# Mutating a minibinder against a HicB family protein

The target was a HicB family protein.

Target sequence: MKYKYIVYVDDNFHFQDETERYRVGEFDSCDEALTVCKEIVDEYFERLEKGKSSFKELWDGYMLYGEDPFISTSDPECKFSAWDYAKERCMEFANQERPAD

Starting binder: SKEELIQEILRGAFGEPFQQEVRERIGEERAEEVLAELKAEMEARLKELFGAAPEEMSPGEKRELLIKTKEIWMEFKDGFRNWAQDQ

Modelled complex:
């Protein structure tokens, strides 16, 4: 059985604007789509200094400025939550000690 | 007013892109009912959130309200997407 895996990205902000959604691409496997979604969320965190911010500061920033990738698929075994993934990344960045500090 | 802001949020959140996503996932026949149910539930959550907020808000308080609103919206989107995928 072959499924299609289409990755889209929503802006985390919609209530005053038309929805900002764009199509990233179509993939042949869940693993490819998952990798792309994780990379998109991680791009937000790559710009940040580790260990500098609290969890709340990191989470608030992601909610205001981050992107919400999602996978459109009929494959019931292929699930991704950008918000759950971003929470894990926020916890990792908040709890990490700086080497020089 | 708070009510006007709630209705503006709902209009944006349940705009055409999300409506189309729902139609694509569960079909046009079911989409209208599901959209109405989701909108009503989100409205209830927003009324509770805004009811707890001060009538006069500082810029920081407005920012927090916006963040909590986005959290509610993200929760609804993830919940729908997981539910639809399991159908």
């Amino acid at each position: 059985m072959k499924y299609k895996y289409i990755v889209y990205v929503d802006d985390n902000f919609h209530f005053q604007d038309e929805t900002e959604r764009y199509r990233v691409g179509e993939f042949d496997s869940c693993d490819e789509a998952l990798t792309v979604c994780k990379e998109i969320v991680d791009e937000y965190f790559e710009r940040l200094e580790k260990g500098k911010s609290s969890f709340k500061e990191l989470w608030d920033g992601y909610m205001l400025y981050g992107e919400d990738p999602f996978i459109s698929t009929s494959d019931p075994e292929c699930k991704f939550s950008a918000w759950d993934y971003a929470k894990e990344r926020c916890m990792e960045f908040a709890n990490q000690e700086r080497p020089a500090d | 007013s708070k009510e006007e802001l709630i209705q503006e949020i709902l209009r944006g959140a349940f705009g055409e892109p999300f409506q189309q996503e729902v139609r694509e996932r569960i079909g046009e026949e079911r989409a209208e009912e599901v959209l109405a149910e989701l909108k009503a539930e989100m409205e209830a959550r927003l009324k509770e959130l805004f009811g707890a907020a001060p009538e006069e808000m500082s810029p920081g308080e407005k920012r927090e309200l916006l963040i909590k609103t986005k959290e509610i919206w993200m929760e609804f989107k993830d919940g729908f997407r997981n539910w639809a995928q399991d159908q």

Every structure and binding outcome here was predicted by computation rather than measured.

## L66A, K77R and Q85E

We began in the binder's helix 4. L66 rested on target F15 and L64, K77 formed salt bridges with target D10 and D68, and Q85 hydrogen-bonded to the backbone of target D75 and C78.

Predicted binding deteriorated versus the starting design, which remained the baseline. No reliable pose emerged, although trimming leucine to alanine plausibly cost hydrophobic contact.

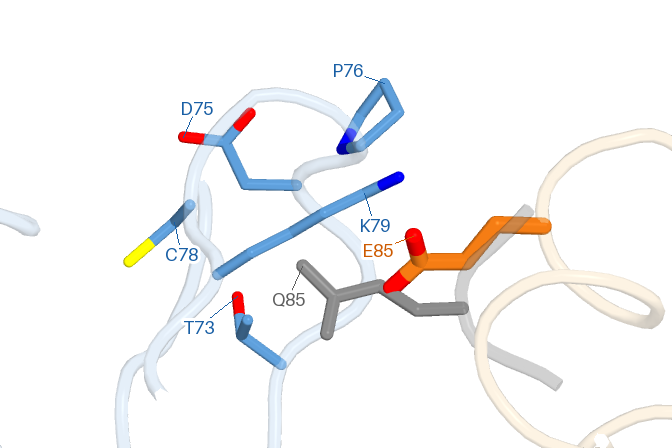
Q85E near target D75, C78 and K79, with the old side chain gray, the new one orange and target residues blue. The close-ups each come from a single predicted structure, whose polar contacts are dashed; the text goes by what most predictions agree on, which may be fewer bonds.

## G51E, L66I and K70N

G51, in helix 3, made no lasting contact. L66 lay on target F15 and L64, while K70, also in helix 4, touched target N12, F13 and M63, hydrogen-bonding to the backbone of N12 and M63.

Predicted binding after these mutations was stronger, and the variant became the baseline. E51 made no lasting contact either, I66 held target L64, and N70 kept the bond to target M63. Binder M74 gained target Y62 and A82. Perhaps shorter asparagine let the helix settle closer, but no mutation was isolated.

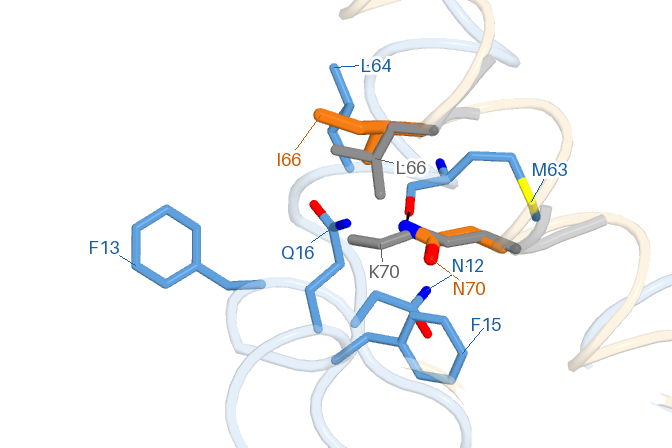
K70N and L66I beside target N12, F15, M63 and L64.

## G12N and N82Q

G12, in helix 1, only grazed target D17, E18 and T19, and N82, in helix 4, brushed target K79.

Given these mutations, predicted binding rose, and both were carried forward. Binder N12 hydrogen-bonded to the backbone of target D17 and leaned on E18, while Q82 found no steady partner. A polar side chain where glycine offered none was the likelier explanation.

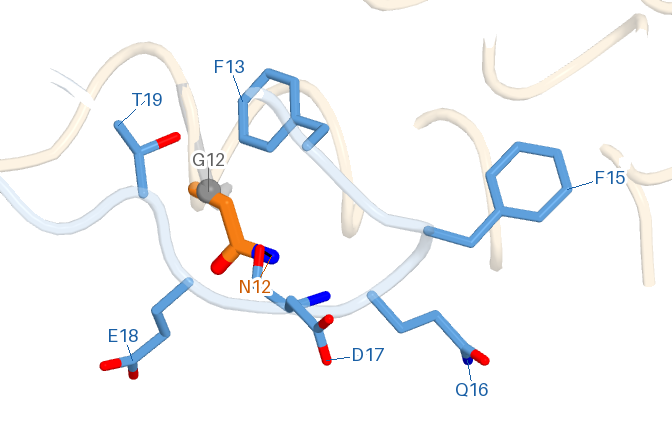
G12N beside target D17, E18 and T19.

## I66M and I67D

In helix 4, I66 touched target F15 and L64, and I67 sat against target D60, M63 and L64.

Modelled binding deteriorated sharply versus the baseline, and no dependable pose remained. Aspartate would have put a negative charge against two hydrophobic side chains and another acid, a likely penalty.

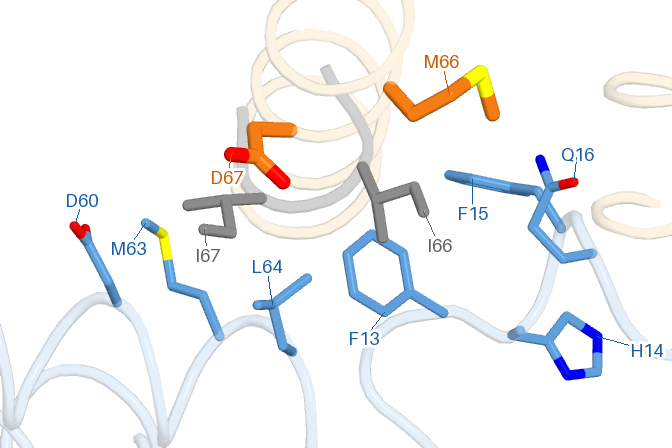
I67D and I66M near target F15, D60, M63 and L64.

## I67L, E71Q and D78N

This variant changed I67 again, with two acids farther along helix 4. E71 hydrogen-bonded to target W59 and touched M63 and W83. D78 hydrogen-bonded to target S81 and touched W83.

Predicted binding afterward was much weaker. L67 kept isoleucine's partners, but Q71 only skimmed target W83 and N78 disengaged. Both hydrogen bonds vanished, perhaps because amides are weaker acceptors than carboxylates.

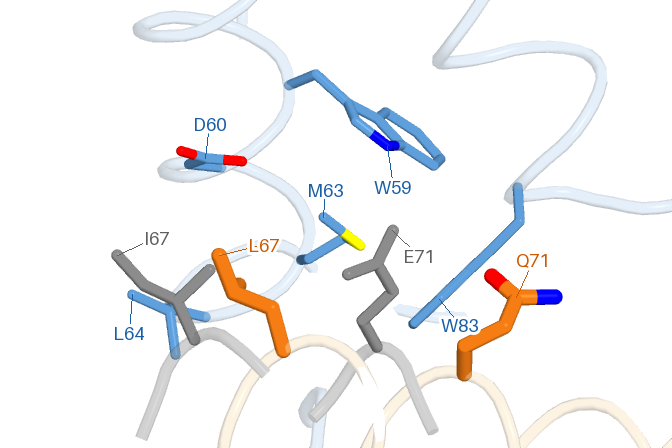
I67L and E71Q beside target W59, M63, L64 and W83.

## E8Y, R25F and D86W

E8, in helix 1, rested on target Q16. R25, in helix 2, hydrogen-bonded to the backbone of target I71, and D86, in helix 4, brushed target K79.

With these three aromatics, computed binding dropped steeply. Y8 gained packing and a backbone hydrogen bond at target F15, but F25 only grazed target S72 and W86 found no partner. Phenylalanine could not replace arginine's hydrogen bond, which may have contributed.

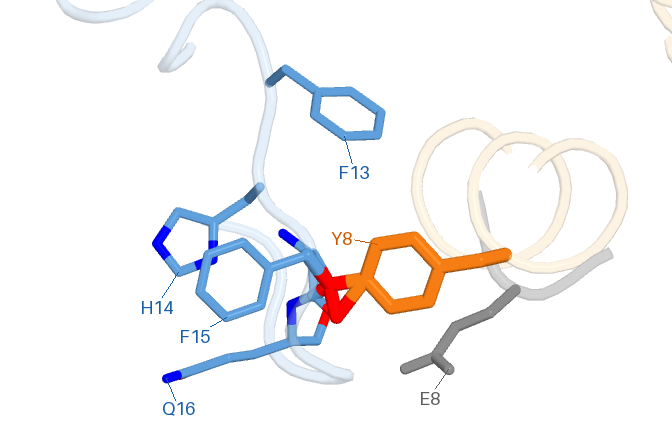
E8Y beside target F13, F15 and Q16.

## E8R, E71K and R81A

E8 touched target Q16, and E71 engaged target W59, M63 and W83. R81, in helix 4, formed salt bridges with target D10 and D68 and lay on F70.

Predicted binding deteriorated greatly against the baseline, leaving no trustworthy pose. Lysine could not accept tryptophan's hydrogen bond, and alanine could form no salt bridges, so either might have been responsible.

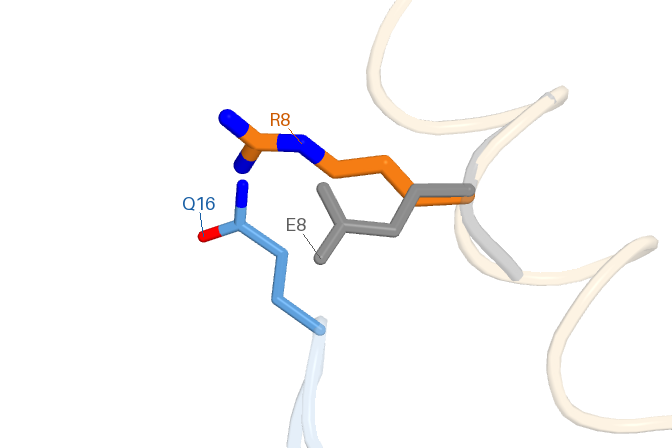
E8R overlaid on the baseline pose, near target Q16.

## I9L and N12M

In helix 1, I9 lay against target F15, while binder N12 bonded to the backbone of target D17 and touched E18.

Binding after this pair was predicted to be far weaker, with no settled pose. Methionine lacked the hydrogen-bonding amide, and leucine's different branching may have fitted the ring of target F15 poorly.

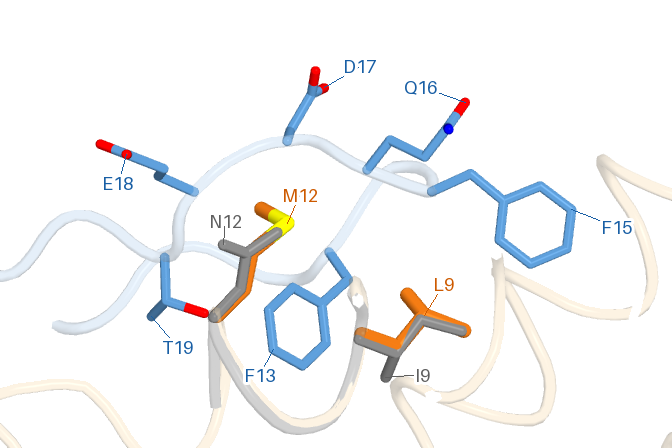
N12M and I9L overlaid on the baseline pose, near target F15, D17 and E18.

## N12Y, R63F and E75W

Here binder N12, with its bond to target D17, changed alongside two helix 4 residues: R63, touching target L64, and E75, touching target W83.

Given these mutations, modelled binding fell heavily. Y12 moved onto target F13 without the hydrogen bond, F63 touched target D60 and L64, and W75 scarcely reached target W83. Binder I66 and E71 also lost packing, suggesting that the bulky rings displaced helix 4.

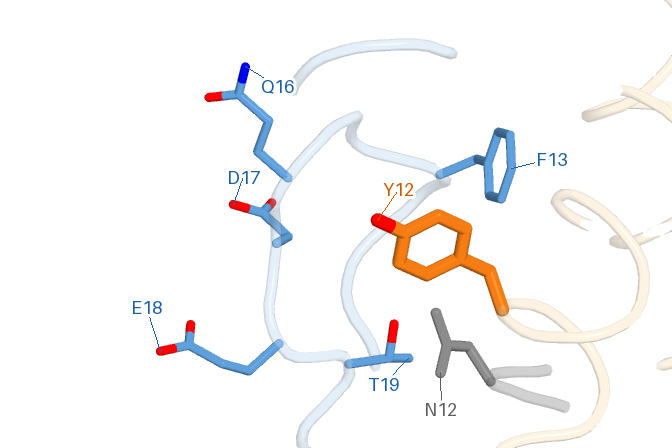
N12Y beside target F13, D17 and E18.

## L5G, N70V and M74V

L5, in helix 1, touched target F15. In helix 4, N70 bonded to the backbone of target M63, and M74 reached target Y62, D68, A82 and W83.

Predicted binding deteriorated badly versus the baseline. G5 lost contact, V70 touched target N12, F15 and M63 without the hydrogen bond, and V74 kept only target W83. Valine was probably too short there, and both glycine and valine tend to destabilize helices.

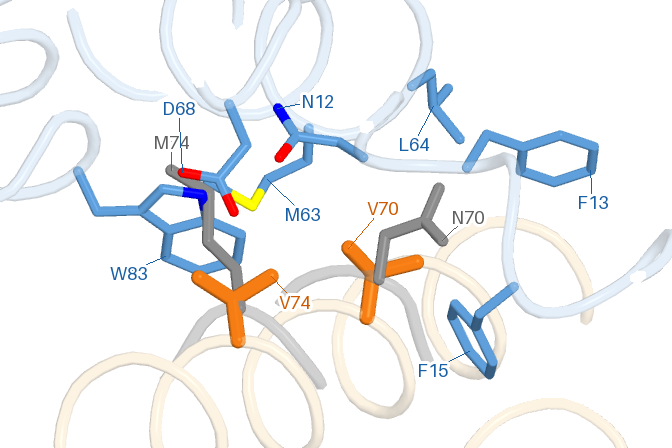
M74V and N70V among target N12, F15, M63 and W83.

## A13I and M74L

A13, in helix 1, just brushed target T19, while M74 lay among target Y62, D68, A82 and W83.

Predicted binding after these mutations was stronger, making this the new baseline. I13 reached target F15, and L74 nestled against target N12, M63 and W83. Both seemed to supply well-shaped hydrophobic surface, though their contributions could not be separated.

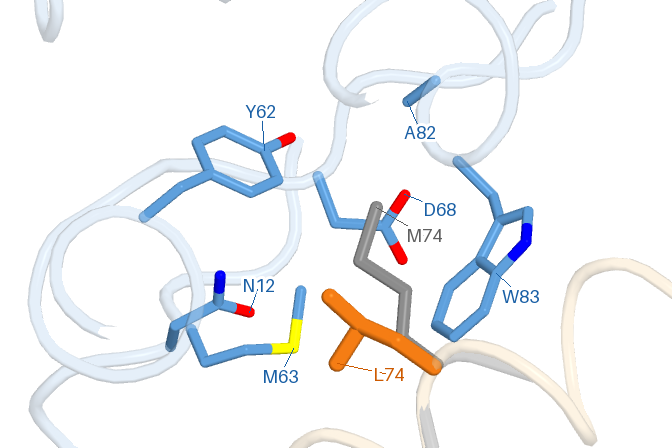
M74L among target N12, Y62, M63 and W83.

## E64F, R81N and Q85R

Along helix 4, E64 paired with target K56, and R81 with target D10 and D68. Q85 bonded to the backbone of target D75 and C78 and touched K79.

With these mutations, computed binding plunged, and no credible pose was found. Removing the charges behind three salt bridges was a likely cause.

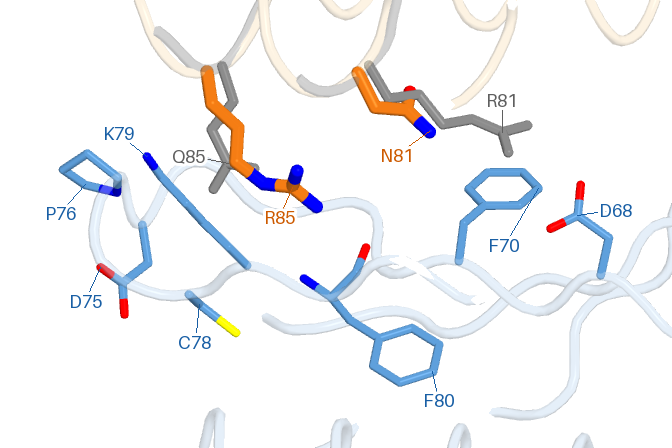
R81N and Q85R overlaid on the baseline pose, near target D68, F70, D75 and C78.

## I9L and Q85L

I9 rested on target F15, and at the far end of the binder Q85 held the target's loop at D75 and C78.

Predicted binding deteriorated sharply relative to the baseline. L9 shifted to target F13, and L85, unable to form side-chain hydrogen bonds, merely skimmed the loop. I9L had now featured in two large losses, though never alone.

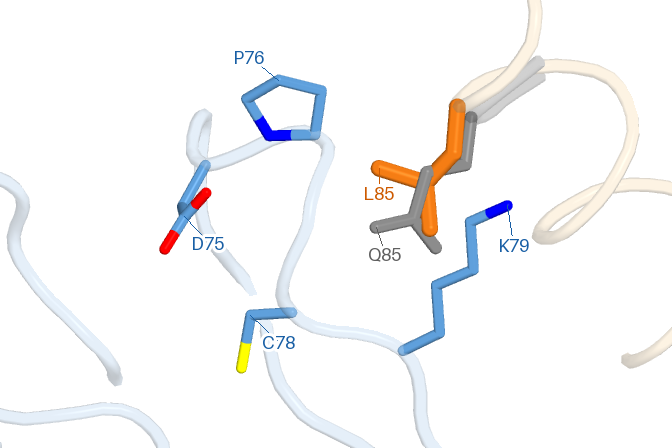
Q85L beside target D75, P76, C78 and K79.

## I9Q, K77Y and Q85D

This variant altered I9 on target F15, K77 between target D10 and D68, and Q85 on that same loop.

Modelled binding afterward was much weaker, and the pose was uncertain. Each mutation plausibly removed something useful: hydrophobic character at 9, positive charge at 77 and a hydrogen-bond donor at 85.

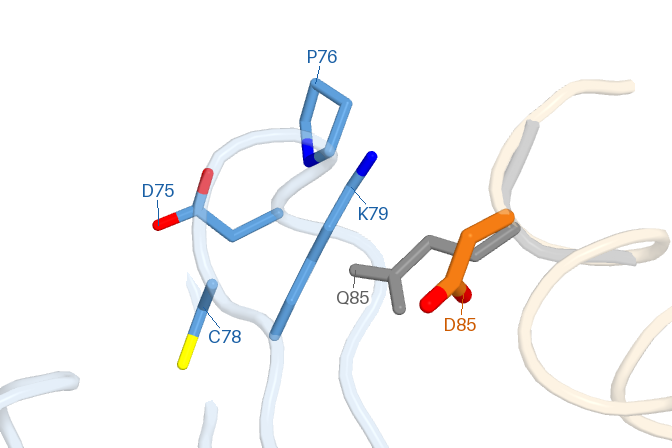
Q85D overlaid on the baseline pose, near target D75, C78 and K79.

## F18M, R25H and R81S

In helix 2, F18 grazed target R21, and R25 now only brushed target F70 and I71. R81 still bridged target D10 and D68.

Given this trio, predicted binding dropped steeply, without a reliable pose. Because the other two residues made so little contact, suspicion fell on losing R81.

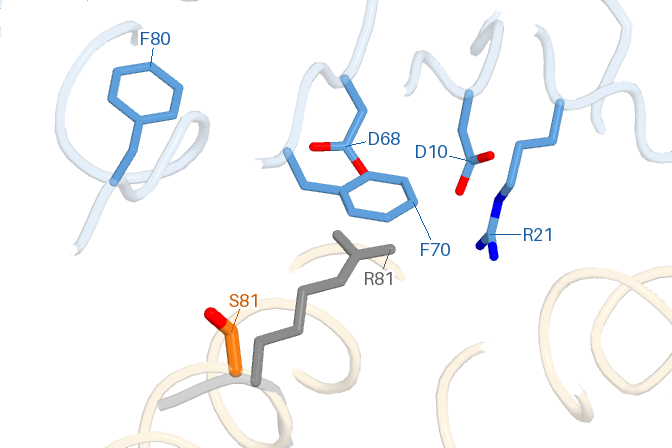
R81S overlaid on the baseline pose, near target D10, D68 and F70.

## R63W and R81H

These mutations replaced two helix 4 arginines: R63 on target L64, and R81 at target D10, D68 and F70.

Computed binding deteriorated greatly versus the baseline, again with no dependable pose. Histidine, shorter and mostly neutral, probably could not bridge the acids, though tryptophan's bulk may also have hurt.

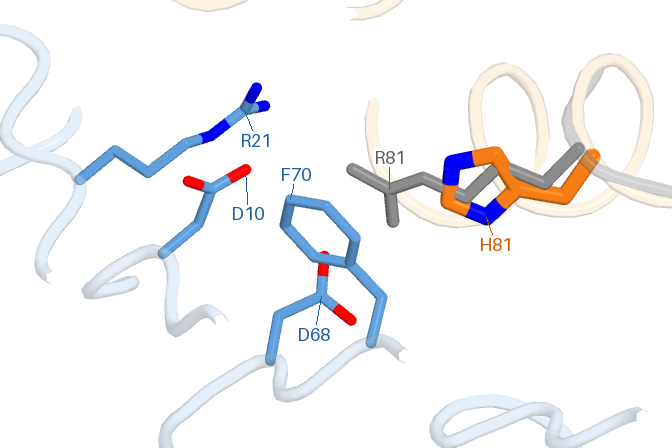
R81H overlaid on the baseline pose, near target D10, D68 and F70.

## P17S and L74H

P17, in helix 2, touched target R21 and hydrogen-bonded to it through its backbone. L74 lay against target N12, M63 and W83.

Predicted binding after this pair was far weaker. S17 preserved proline's contacts, but H74 kept only target W83, and binder E71 and D78 lost their hydrogen bonds. A polar ring in this hydrophobic site probably unsettled its neighbors.

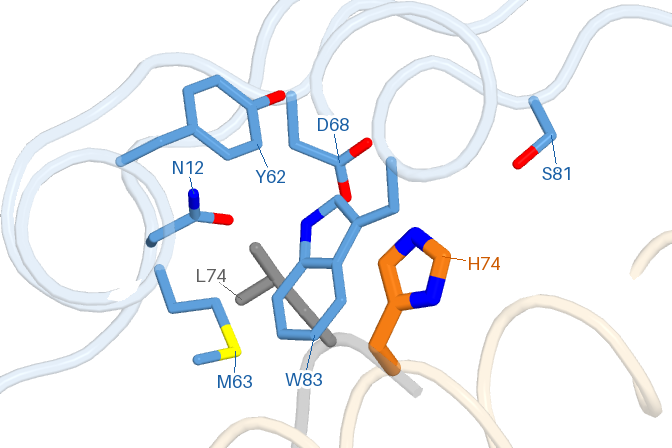
L74H among target N12, M63 and W83.

## What this target wants

The best design was the A13I and M74L variant, which also carried G12N, G51E, L66I, K70N and N82Q. Its predicted binding was far better than the starting design's, with a confidently modelled interface.

Final binder: SKEELIQEILRNIFGEPFQQEVRERIGEERAEEVLAELKAEMEARLKELFEAAPEEMSPGEKRELIIKTNEIWLEFKDGFRQWAQDQ

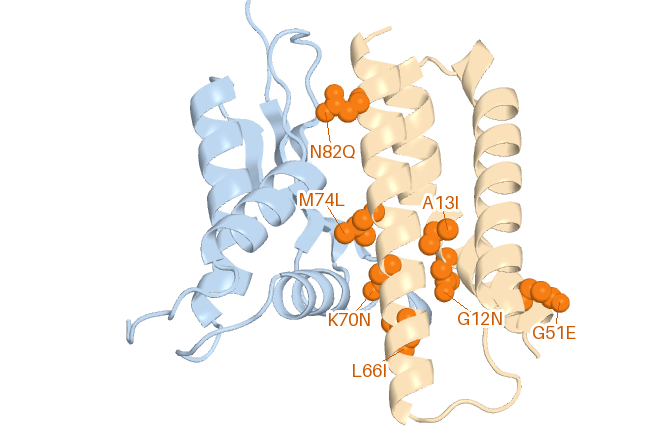
The final complex, with the target pale blue, the binder pale orange and mutated side chains as orange spheres.

Mutations always came in groups, so lessons about single positions remained inferences. The predictions favored well-fitted aliphatic side chains at the hydrophobic sites: binder I9 and I13 on target F15, I67 on target M63 and L64, and L74 on target M63 and W83.

Around these, they favored binder K77 and R81 facing target D10 and D68, and carboxylates at E71 and D78 for target W59 and S81. Amides suited the target's backbone: binder N12 reached Q16 in the final model, N70 reached M63, and Q85 reached D75 and C78.

The predictions argued against replacing R81 or Q85, putting a charged or polar residue at 9, 67 or 74, shortening 74 to valine, or adding aromatic bulk at the interface's edges.